# Supplementary Note: An Antibody Fv on the Exposed Edge of a SiaC-Family Phosphoprotein Domain

## The site and the starting antibody

The most distinctive residue of this site is an arginine on a β-strand, a positive charge close to a glutamate on one side and a band of hydrophobic side chains on the other. It belongs to the SiaC family regulatory phosphoprotein domain-containing protein from Ekhidna, and the binder is an antibody Fv with a heavy and a light chain. The structures and binding outcomes in this note all come from computation; none has been measured.

Target sequence: MSENEDVIPSVRFNPSTGLLKIEGRSAMRDVQDFYLPIIEQVKNTTVPTFIVEIKLEHFDTGTMKCLFLLMKELKEKQAMGAMIMVRWFSEAGDEDHRELGEDLESRSDLKFNYVSK

Starting heavy and light chains: VH: QVQLQQSGPELVRPGASVKMSCKASGYVSRIPFNHWVKQRPGQALEWIGMIDTKTGLATLNQKFRGKATLNVDKSSNTAYMQLSSLTSEDSAVYYCARLGNGRGYWGQGTTLTVSS VL: DIQMTQSPASLSASVGETVTITCRASENIYELLTWYQQKQGKSPQLLVYNGGNLTEGVPSRFSGSGSGTQFSLKINSLQPEDFGGYFCQHLNNGSMTFGGGTKLEVK

Backbone model:
Amino acid sequence: MSENEDVIPSVRFNPSTGLLKIEGRSAMRDVQDFYLPIIEQVKNTTVPTFIVEIKLEHFDTGTMKCLFLLMKELKEKQAMGAMIMVRWFSEAGDEDHRELGEDLESRSDLKFNYVSK
Amino acid sequence: QVQLQQSGPELVRPGASVKMSCKASGYVSRIPFNHWVKQRPGQALEWIGMIDTKTGLATLNQKFRGKATLNVDKSSNTAYMQLSSLTSEDSAVYYCARLGNGRGYWGQGTTLTVSS
Amino acid sequence: DIQMTQSPASLSASVGETVTITCRASENIYELLTWYQQKQGKSPQLLVYNGGNLTEGVPSRFSGSGSGTQFSLKINSLQPEDFGGYFCQHLNNGSMTFGGGTKLEVK
């Protein structure tokens, strides 16, 4: 029986600077158990500015749903006056990866900054 | 309608103190941080500090520590700034502002003239 | 302490010309740079936020660009109402910083 292990990204959130970094690879079965605590930390933070860097070189559908939940929380912060900057990282020329970011941006009604490499 | 209404102009003597106000109304009253900004005639804007209008916690530019004191009255949605030990260098227009993505709400400014 | 260096300090141009104003940050500020217009004696009016996003109601002849430490505001085909003051602004969770300003005058 072939067993695939969950792949868990690096996540760092600094509530005083409002900087959230999610980077690496994200493919796991209990994805909400990993992401919901992070989203709750963001919800409980009140600062003028949030910067969210999403540098995921590989992620699954479950991760995408959790990223959408994070974007909904950031949209609430924006409605309350916070400056929201979402930076979506993709390899230059990786159109499919870029399009996943554009889809998330469109569904969340936020504006993303797209960063190559 | 002005969403950040500032108090009227002030003419004061050197060494005095002055307290100016900034009342938020409508949606703007829900934005938690109120900023204060100084602008002398013909010069760039200078940040004085901000106050979290929900907690009353203020963060000041180091240059204004001991000069400016920030407060908020939550019941009236009014932020206050007091300037002490006034000199001619304090003569300026003072703005309050609440800021966010694509949203910059500025008061109309309060002119302070320090004259002997 | 982040320093914002804005240039030029003054600029003369004719209606219909294209002008560019720049701001340089002393350290990486990502895309967290806002451009304002300020008419003499008036409160600032927001033009561009997060480096390149136009505020609702701002004409498309205004555009912002840049990331990291180097930013520009470009005004295509100047109109009479575009003359006045311009400045950049950076806000993080500990401070707010302004560029020195640019006075855009009719030639």

Residues are numbered sequentially along each chain, not by an antibody scheme. The arginine is target Arg87, and its neighbors include target Ile51, Glu53 and Met85. In the starting model, light Glu31 forms a salt bridge with it. The light chain also covers the strands around target Thr49 and Ile84, while the heavy chain covers the helix end at target Gln78 to Met80, the loop at Gly81 and Ala82, and the loop from Thr46 to Pro48.

## The heavy CDR-H3 tip and the light-chain loops

The first mutant is heavy Gly100→Phe / light Glu31→Met / light Asn93→Ile. Gly100, in CDR-H3, lightly contacts target Gly81, Ala82 and Met83. Glu31, in CDR-L1, pairs with Arg87 and packs against Met85 and Asn113. Asn93, in CDR-L3, hydrogen-bonds through its side chain to the backbone of Ser16, Thr17 and Thr49 and packs along Thr17 to Thr49. The sequence containing the three swaps is predicted to bind the target much more loosely, and the working design stays as it is. The model gives no trustworthy placement for the new residues. Methionine and isoleucine cannot replace the charge and the polar side chain they displace, which may contribute, though the swaps are not separated.

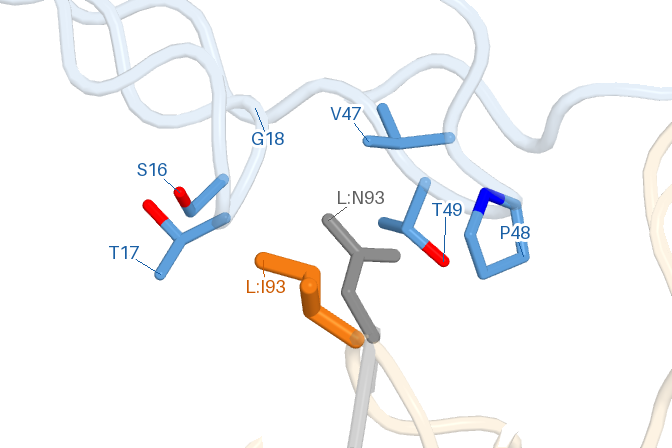
Light Asn93→Ile near target Ser16, Thr17, Gly18, Val47, Pro48 and Thr49, with the old side chain in gray, the new one in orange and the target's residues in blue. Here and below, any dashes link polar atoms that lie close in one sampled model; the text follows the consensus of the predictions, so the two can differ.

Heavy Tyr27→Met / heavy Asn101→Lys / light Leu91→Phe touches three loops. Tyr27, in CDR-H1, packs against target Ala79 and hydrogen-bonds to its backbone. Asn101, in CDR-H3, packs against Gln78, Met83 and Ile84 and hydrogen-bonds to the backbone of Ile84. Leu91, in CDR-L3, rests on Pro48. For this variant, the predicted binding affinity declines sharply, so none of the swaps is kept. Again no reliable interface emerges. Lysine is longer than asparagine and charged, a plausible burden beside Met83 and Ile84, but the other two swaps could matter as much.

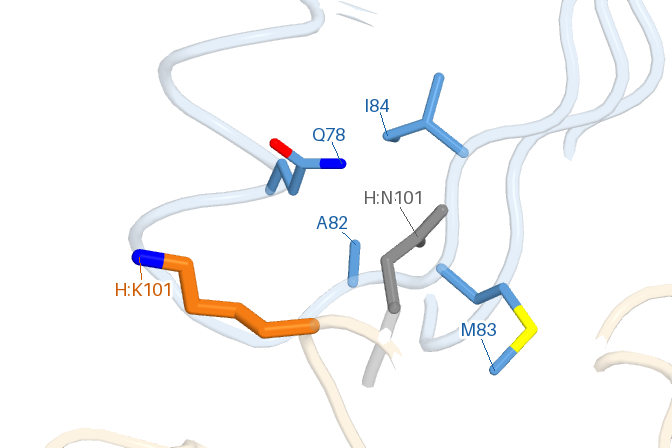
Heavy Asn101→Lys near target Gln78, Ala82, Met83 and Ile84.

Heavy Gly100→Arg / heavy Arg103→Phe / light Asn53→Asp returns to CDR-H3 and adds CDR-L2. Gly100 makes its light contacts with Gly81, Ala82 and Met83, Arg103 has no steady contact, and light Asn53 packs against target Lys111. The combination is probably a worse binder, by prediction, and is set aside. Asp53 does gain a salt bridge with Lys111, and heavy Leu99 now packs on Pro48 and Gly81. However, Arg100 keeps only a faint contact with Gly81, while Tyr27, Ile31 and Asn101 lose packing on Ala79, Gly81 and Gln78. One new charge pair may not repay that loss.

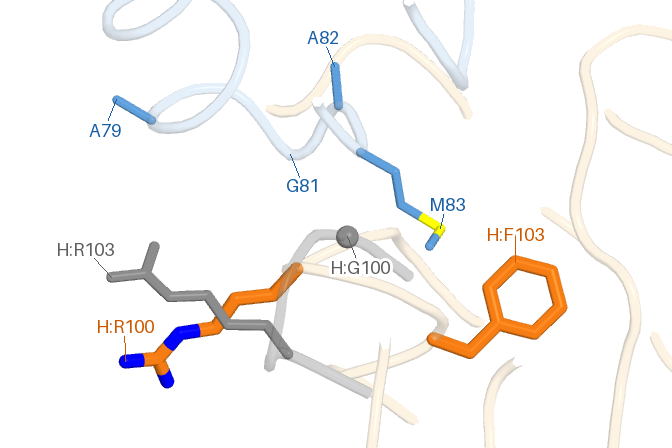
Heavy Gly100→Arg and heavy Arg103→Phe near target Ala79, Gly81, Ala82 and Met83.

## The heavy CDR-H1 loop over the helix end

Heavy Ile31→Val is a single swap in CDR-H1, where Ile31 packs on target Gly81. It is Ile31→Val alone whose consequences are reported here: predicted binding worsens, and isoleucine stays. Val31 only grazes Met80. Nearby, Tyr27 loses both its hydrogen bond and its packing at Ala79, and Pro32 shifts its packing from Thr46 to Met80. Valine is one carbon smaller than isoleucine, so it probably fills this contact less well.

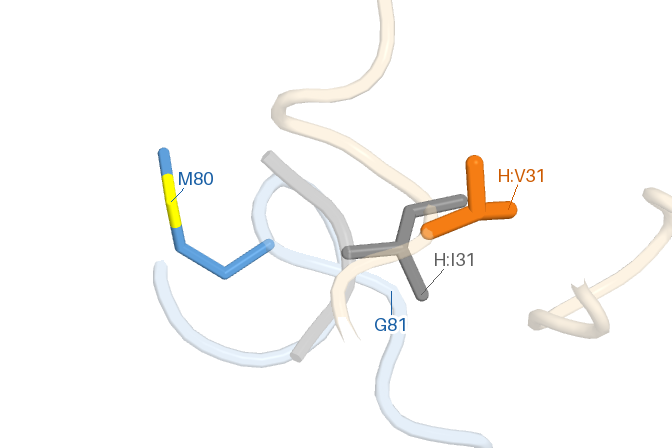
Heavy Ile31→Val near target Met80 and Gly81.

Heavy Leu99→Ile / heavy Gly100→Tyr / light Asn93→Tyr combines two CDR-H3 swaps with one in CDR-L3. Leu99 lightly contacts Gly81, Gly100 does the same across Gly81 to Met83, and Asn93 holds its hydrogen bonds to the backbone of Ser16, Thr17 and Thr49. The sequence containing these swaps is predicted to bind the target far more loosely, and the working design is unchanged. No dependable pose is found. Tyrosine is much bulkier than asparagine and may not fit the same polar niche, but the two heavy-chain swaps leave the cause open.

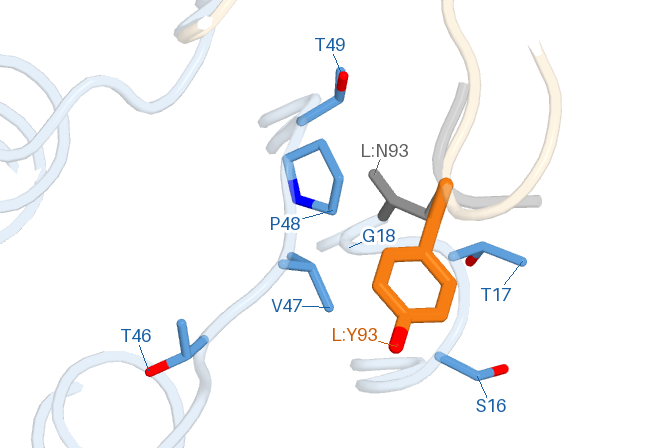
Light Asn93→Tyr, with the variant laid onto the earlier design's pose, near target Ser16, Thr17, Gly18, Thr46, Val47, Pro48 and Thr49.

Heavy Tyr27→Trp / light Glu31→Asp / light Asn50→Leu alters three polar contacts. Tyr27 meets Ala79, Glu31 meets Arg87, Met85 and Asn113, and Asn50, in CDR-L2, hydrogen-bonds to the backbone of Ile84 while packing on Met85. For this variant, the predicted affinity declines, and all three original residues remain. Trp27 finds no steady contact, Asp31 keeps packing on Met85 but loses the salt bridge, and Leu50 packs on Met83 without the hydrogen bond. The joint loss of polar contacts likely weighs against the mutant; aspartate, for one, keeps the charge on a shorter side chain.

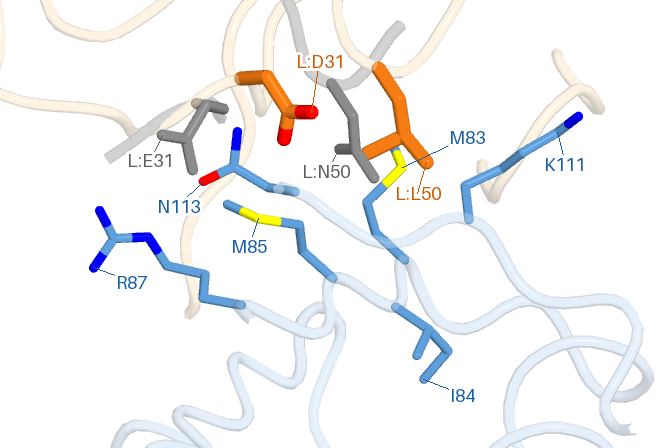
Light Asn50→Leu and light Glu31→Asp near target Met83, Ile84, Met85, Arg87, Lys111 and Asn113.

Heavy Phe33→Val stands alone. Phe33 sits in CDR-H1 and packs on target Thr46, Val47 and Pro48. The swap is probably a much worse binder, as modelled, so phenylalanine is retained. No convincing pose remains. Valine is smaller and lacks the aromatic ring, so it probably cannot cover this loop as phenylalanine does.

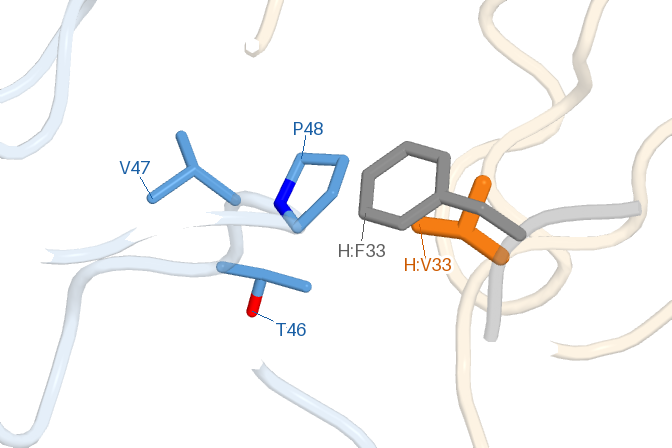
Heavy Phe33→Val near target Thr46, Val47 and Pro48.

## CDR-H3 and the threonine–proline loop

Heavy Gly102→Asn lies in CDR-H3, at a position with no steady contact with the target. It is this single swap whose consequences are reported here: predicted binding improves, and Asn102 joins the working design. The new side chain also makes no steady contact, and light Asn93 loses its packing on Thr17. The contacts therefore do not explain the gain.

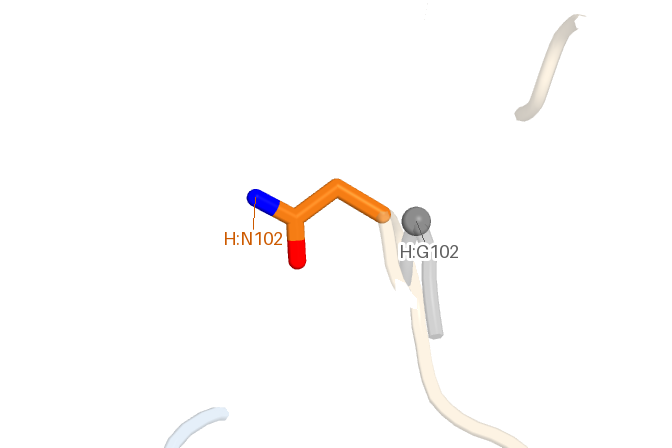
Heavy Gly102→Asn, with no target residue close enough to be drawn.

Heavy Phe33→Tyr revisits CDR-H1, now with Asn102 in place. Phe33 still packs on Thr46, Val47 and Pro48. The sequence containing Phe33→Tyr is predicted to bind the target more loosely, and phenylalanine stays. Yet Tyr33 keeps all three packing contacts and adds a hydrogen bond to the backbone of Thr46. The listed contacts do not account for the loss; the added hydroxyl may cost more in this largely nonpolar contact than its bond returns.

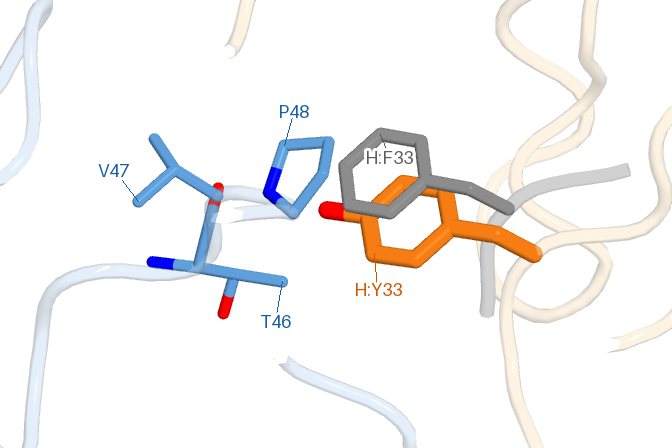
Heavy Phe33→Tyr near target Thr46, Val47 and Pro48.

Heavy Gly100→Ser / heavy Asn101→Ser / light Tyr30→Lys changes both chains. Gly100 makes only light contacts around Gly81. Asn101 hydrogen-bonds to Gln78 and to the backbone of Ile84, and packs on Met83 and Ile84. Tyr30, in CDR-L1, packs on Ile51 and Arg87. For this variant, the predicted affinity improves, and all three swaps are carried forward with Asn102. Ser100 packs on Gln78 and Gly81; Ser101 keeps the earlier contacts and adds a backbone-to-backbone hydrogen bond with Ala82. Lys30 reaches Met85 as well and forms a salt bridge with Glu53, despite sitting near the like charge of Arg87. That opposite-charge pairing is a plausible contributor, but the three swaps are not separated.

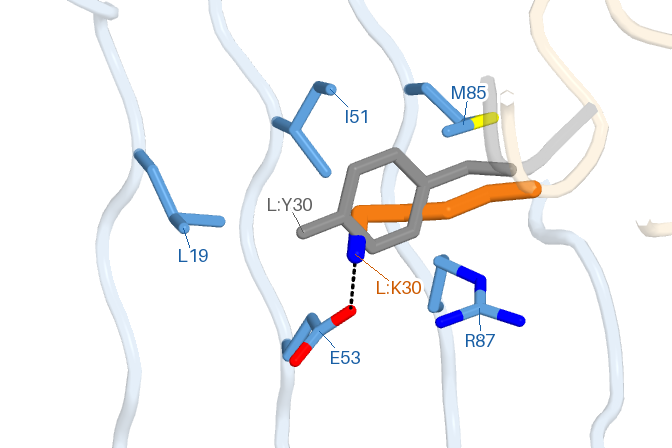
Light Tyr30→Lys near target Leu19, Ile51, Glu53, Met85 and Arg87.

## The helix end and the central strand

Heavy Ile31→Val / heavy Leu99→Ser / heavy Ser101→Tyr acts on two heavy loops. Ile31 now packs on Met80 and Gly81, Leu99 brushes Gly81 and Ala82, and Ser101 holds its hydrogen bonds to Gln78, Ala82 and Ile84. The combination is probably a much worse binder, by prediction, and is not adopted. No credible pose is returned. Tyrosine is far larger than serine and may crowd a spot that a small polar residue fills, though either companion swap could contribute.

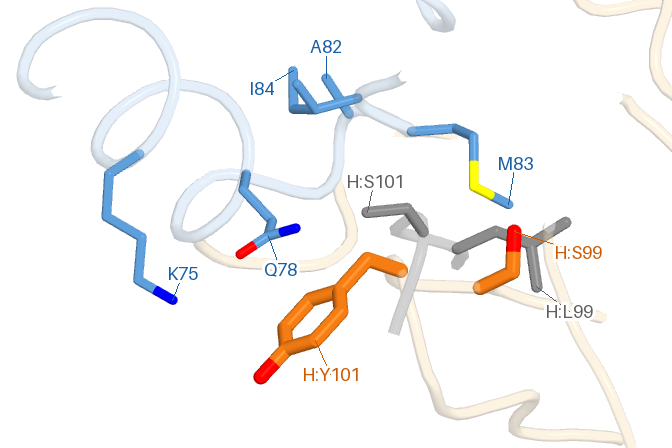
Heavy Ser101→Tyr and heavy Leu99→Ser near target Lys75, Gln78, Ala82, Met83 and Ile84.

Heavy Arg30→Ser tests one CDR-H1 residue, an arginine that packs on target Met80. It is this swap whose consequences are reported here: predicted binding worsens greatly, and Arg30 remains. The model offers no firm placement for the variant. Serine is much shorter, so it probably cannot cover the methionine as the long arginine side chain does.

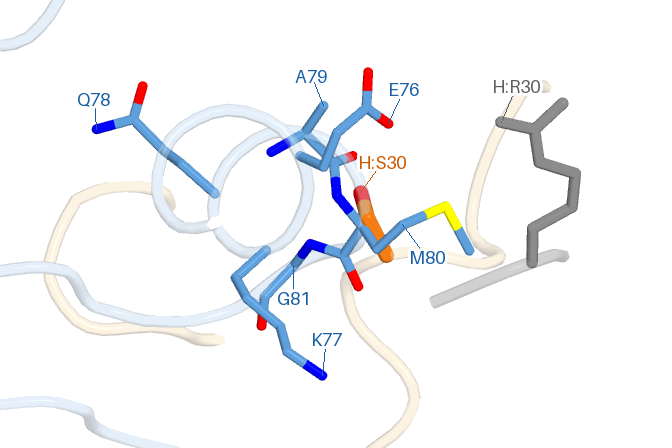
Heavy Arg30→Ser, with the variant laid onto the earlier design's pose, near target Glu76, Lys77, Gln78, Ala79, Met80 and Gly81.

Heavy Leu99→Glu / heavy Ser100→Gly / light Asn50→Gly again spans both chains. Leu99 brushes Gly81 and Ala82, and Ser100 packs on Gln78 and Gly81. Asn50 uses its side chain to hydrogen-bond to the backbone of Ile84 and its own backbone to bond to Asn113, and packs on Met85. The sequence containing these swaps is predicted to bind the target much more loosely, and the working design stands. No reliable pose survives. Glycine has no side chain with which to replace asparagine's bond to Ile84, one possible factor among three.

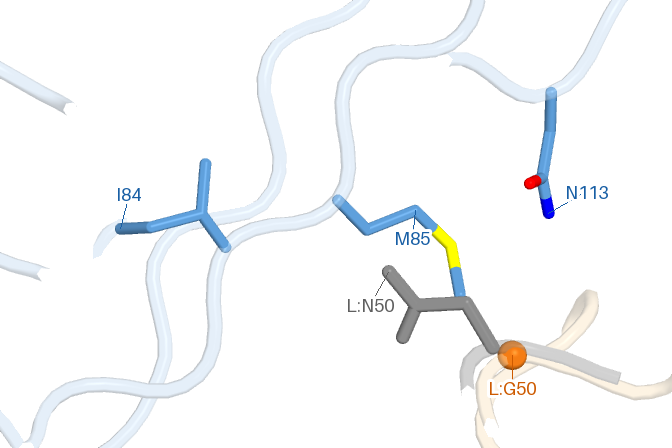
Light Asn50→Gly near target Ile84, Met85 and Asn113.

## Both first loops and their partners

Heavy Tyr27→Asp is a single swap at the residue that hydrogen-bonds to the backbone of Ala79. For this variant, the predicted affinity declines steeply, and tyrosine is kept. Asp27 has no steady contact, and light Leu91 loses its packing on Pro48. Aspartate is shorter than tyrosine and has no aromatic ring, so it probably falls short of the helix end.

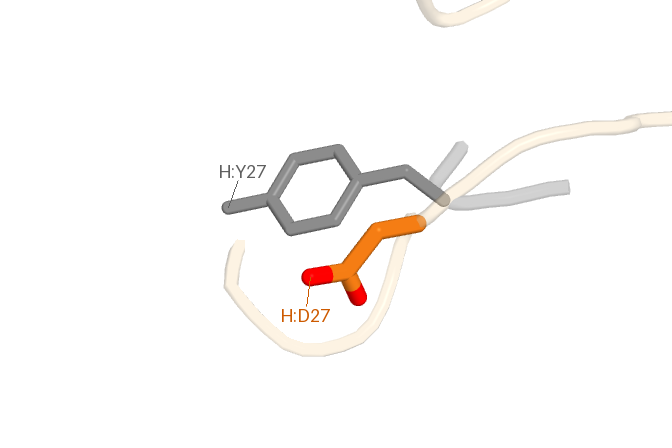
Heavy Tyr27→Asp, with the old binder laid onto the new pose and no target residue close enough to be drawn.

Heavy Ile31→Val / light Tyr49→Val / light Asn53→Asp pairs CDR-H1 with the light chain's edge. Ile31 packs on Met80 and Gly81, framework residue Tyr49 slightly touches Lys111, and Asn53 packs on Lys111. The combination is probably a far worse binder, as modelled, and is left out. With no trustworthy pose, its contacts cannot explain the result. The smaller valine at position 31 may again fill its contact poorly, but its share is not isolated.

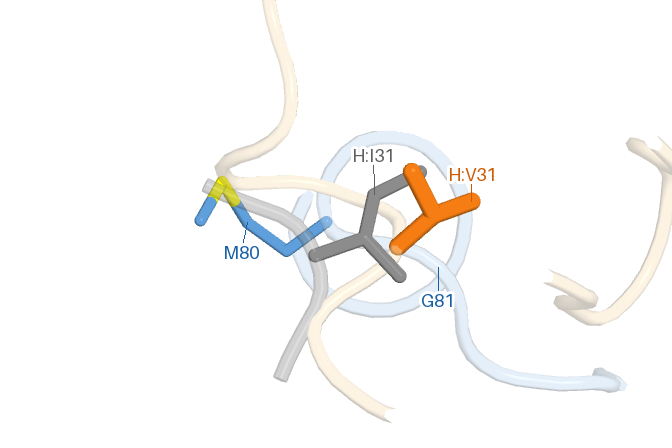
Heavy Ile31→Val, with the variant laid onto the earlier design's pose, near target Met80 and Gly81.

Heavy Pro32→Ala / light Lys30→Asn / light Asn93→Ala removes side-chain reach at three points. Pro32 packs on Thr46, Lys30 pairs with Glu53 and packs on Ile51, Met85 and Arg87, and Asn93 bonds to the backbone of Ser16, Thr17 and Thr49. It is this trio whose consequences are reported here: predicted binding worsens severely, and none is carried forward. Ala32 gains a backbone-to-backbone hydrogen bond with Met80, but Asn30 packs only on Arg87, and Ala93 only on Thr17. The lost salt bridge and side-chain hydrogen bonds plausibly outweigh that gain, in shares that remain unknown.

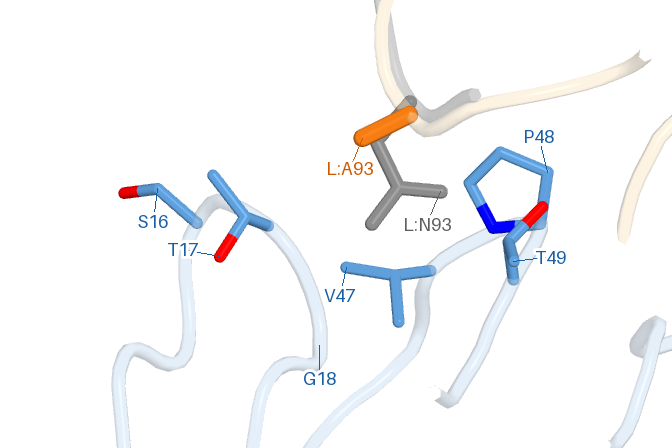
Light Asn93→Ala near target Ser16, Thr17, Gly18, Val47, Pro48 and Thr49.

## The resulting design

The best design overall is therefore the working design with heavy Gly100→Ser, Asn101→Ser and Gly102→Asn and light Tyr30→Lys. It is predicted to bind far better than the starting antibody, through a confidently modelled interface in which Asn102 now packs on Gln78.

Final heavy and light chains: VH: QVQLQQSGPELVRPGASVKMSCKASGYVSRIPFNHWVKQRPGQALEWIGMIDTKTGLATLNQKFRGKATLNVDKSSNTAYMQLSSLTSEDSAVYYCARLSSNRGYWGQGTTLTVSS VL: DIQMTQSPASLSASVGETVTITCRASENIKELLTWYQQKQGKSPQLLVYNGGNLTEGVPSRFSGSGSGTQFSLKINSLQPEDFGGYFCQHLNNGSMTFGGGTKLEVK

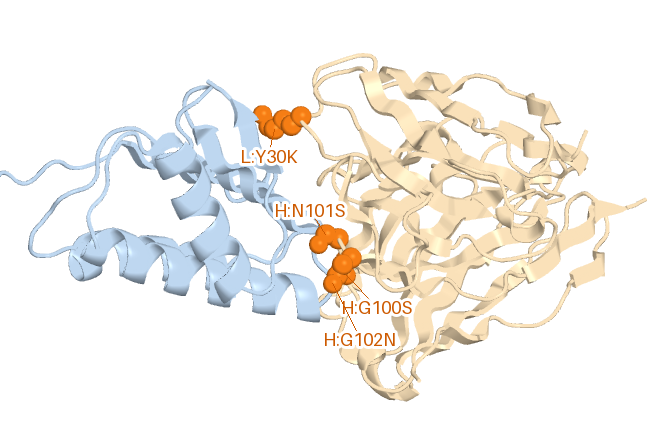
The whole final complex, with the target in pale blue, the binder in pale orange and the side chains that differ from the start as orange spheres.

## What this target wants from a binder

The predictions favor an aromatic, nonpolar side chain at heavy position 33, against target Thr46 to Pro48: valine and tyrosine each fare worse alone. Over the helix end, they favor tyrosine at heavy 27, a long side chain such as arginine at heavy 30, and isoleucine rather than valine at heavy 31. In CDR-H3, small polar residues at 100 and 101 suit the space by Gln78 and Ile84, while bulky replacements appear only in weaker combinations. Asparagine at 102 helps for reasons the contacts do not show.

On the light chain, the predictions favor a positive charge at position 30 facing Glu53 and glutamate at 31 facing Arg87, although both were tested only in combinations. Asparagines at 50 and 93 seem valuable for bonding to exposed target backbone; every replacement tried there accompanies a weaker prediction, never in isolation. The things to avoid are trading these polar side chains for greasy or truncated ones, shortening the contacts over Met80, and assuming that an added bond, such as Tyr33 to Thr46 or Asp53 to Lys111, guarantees a better binder.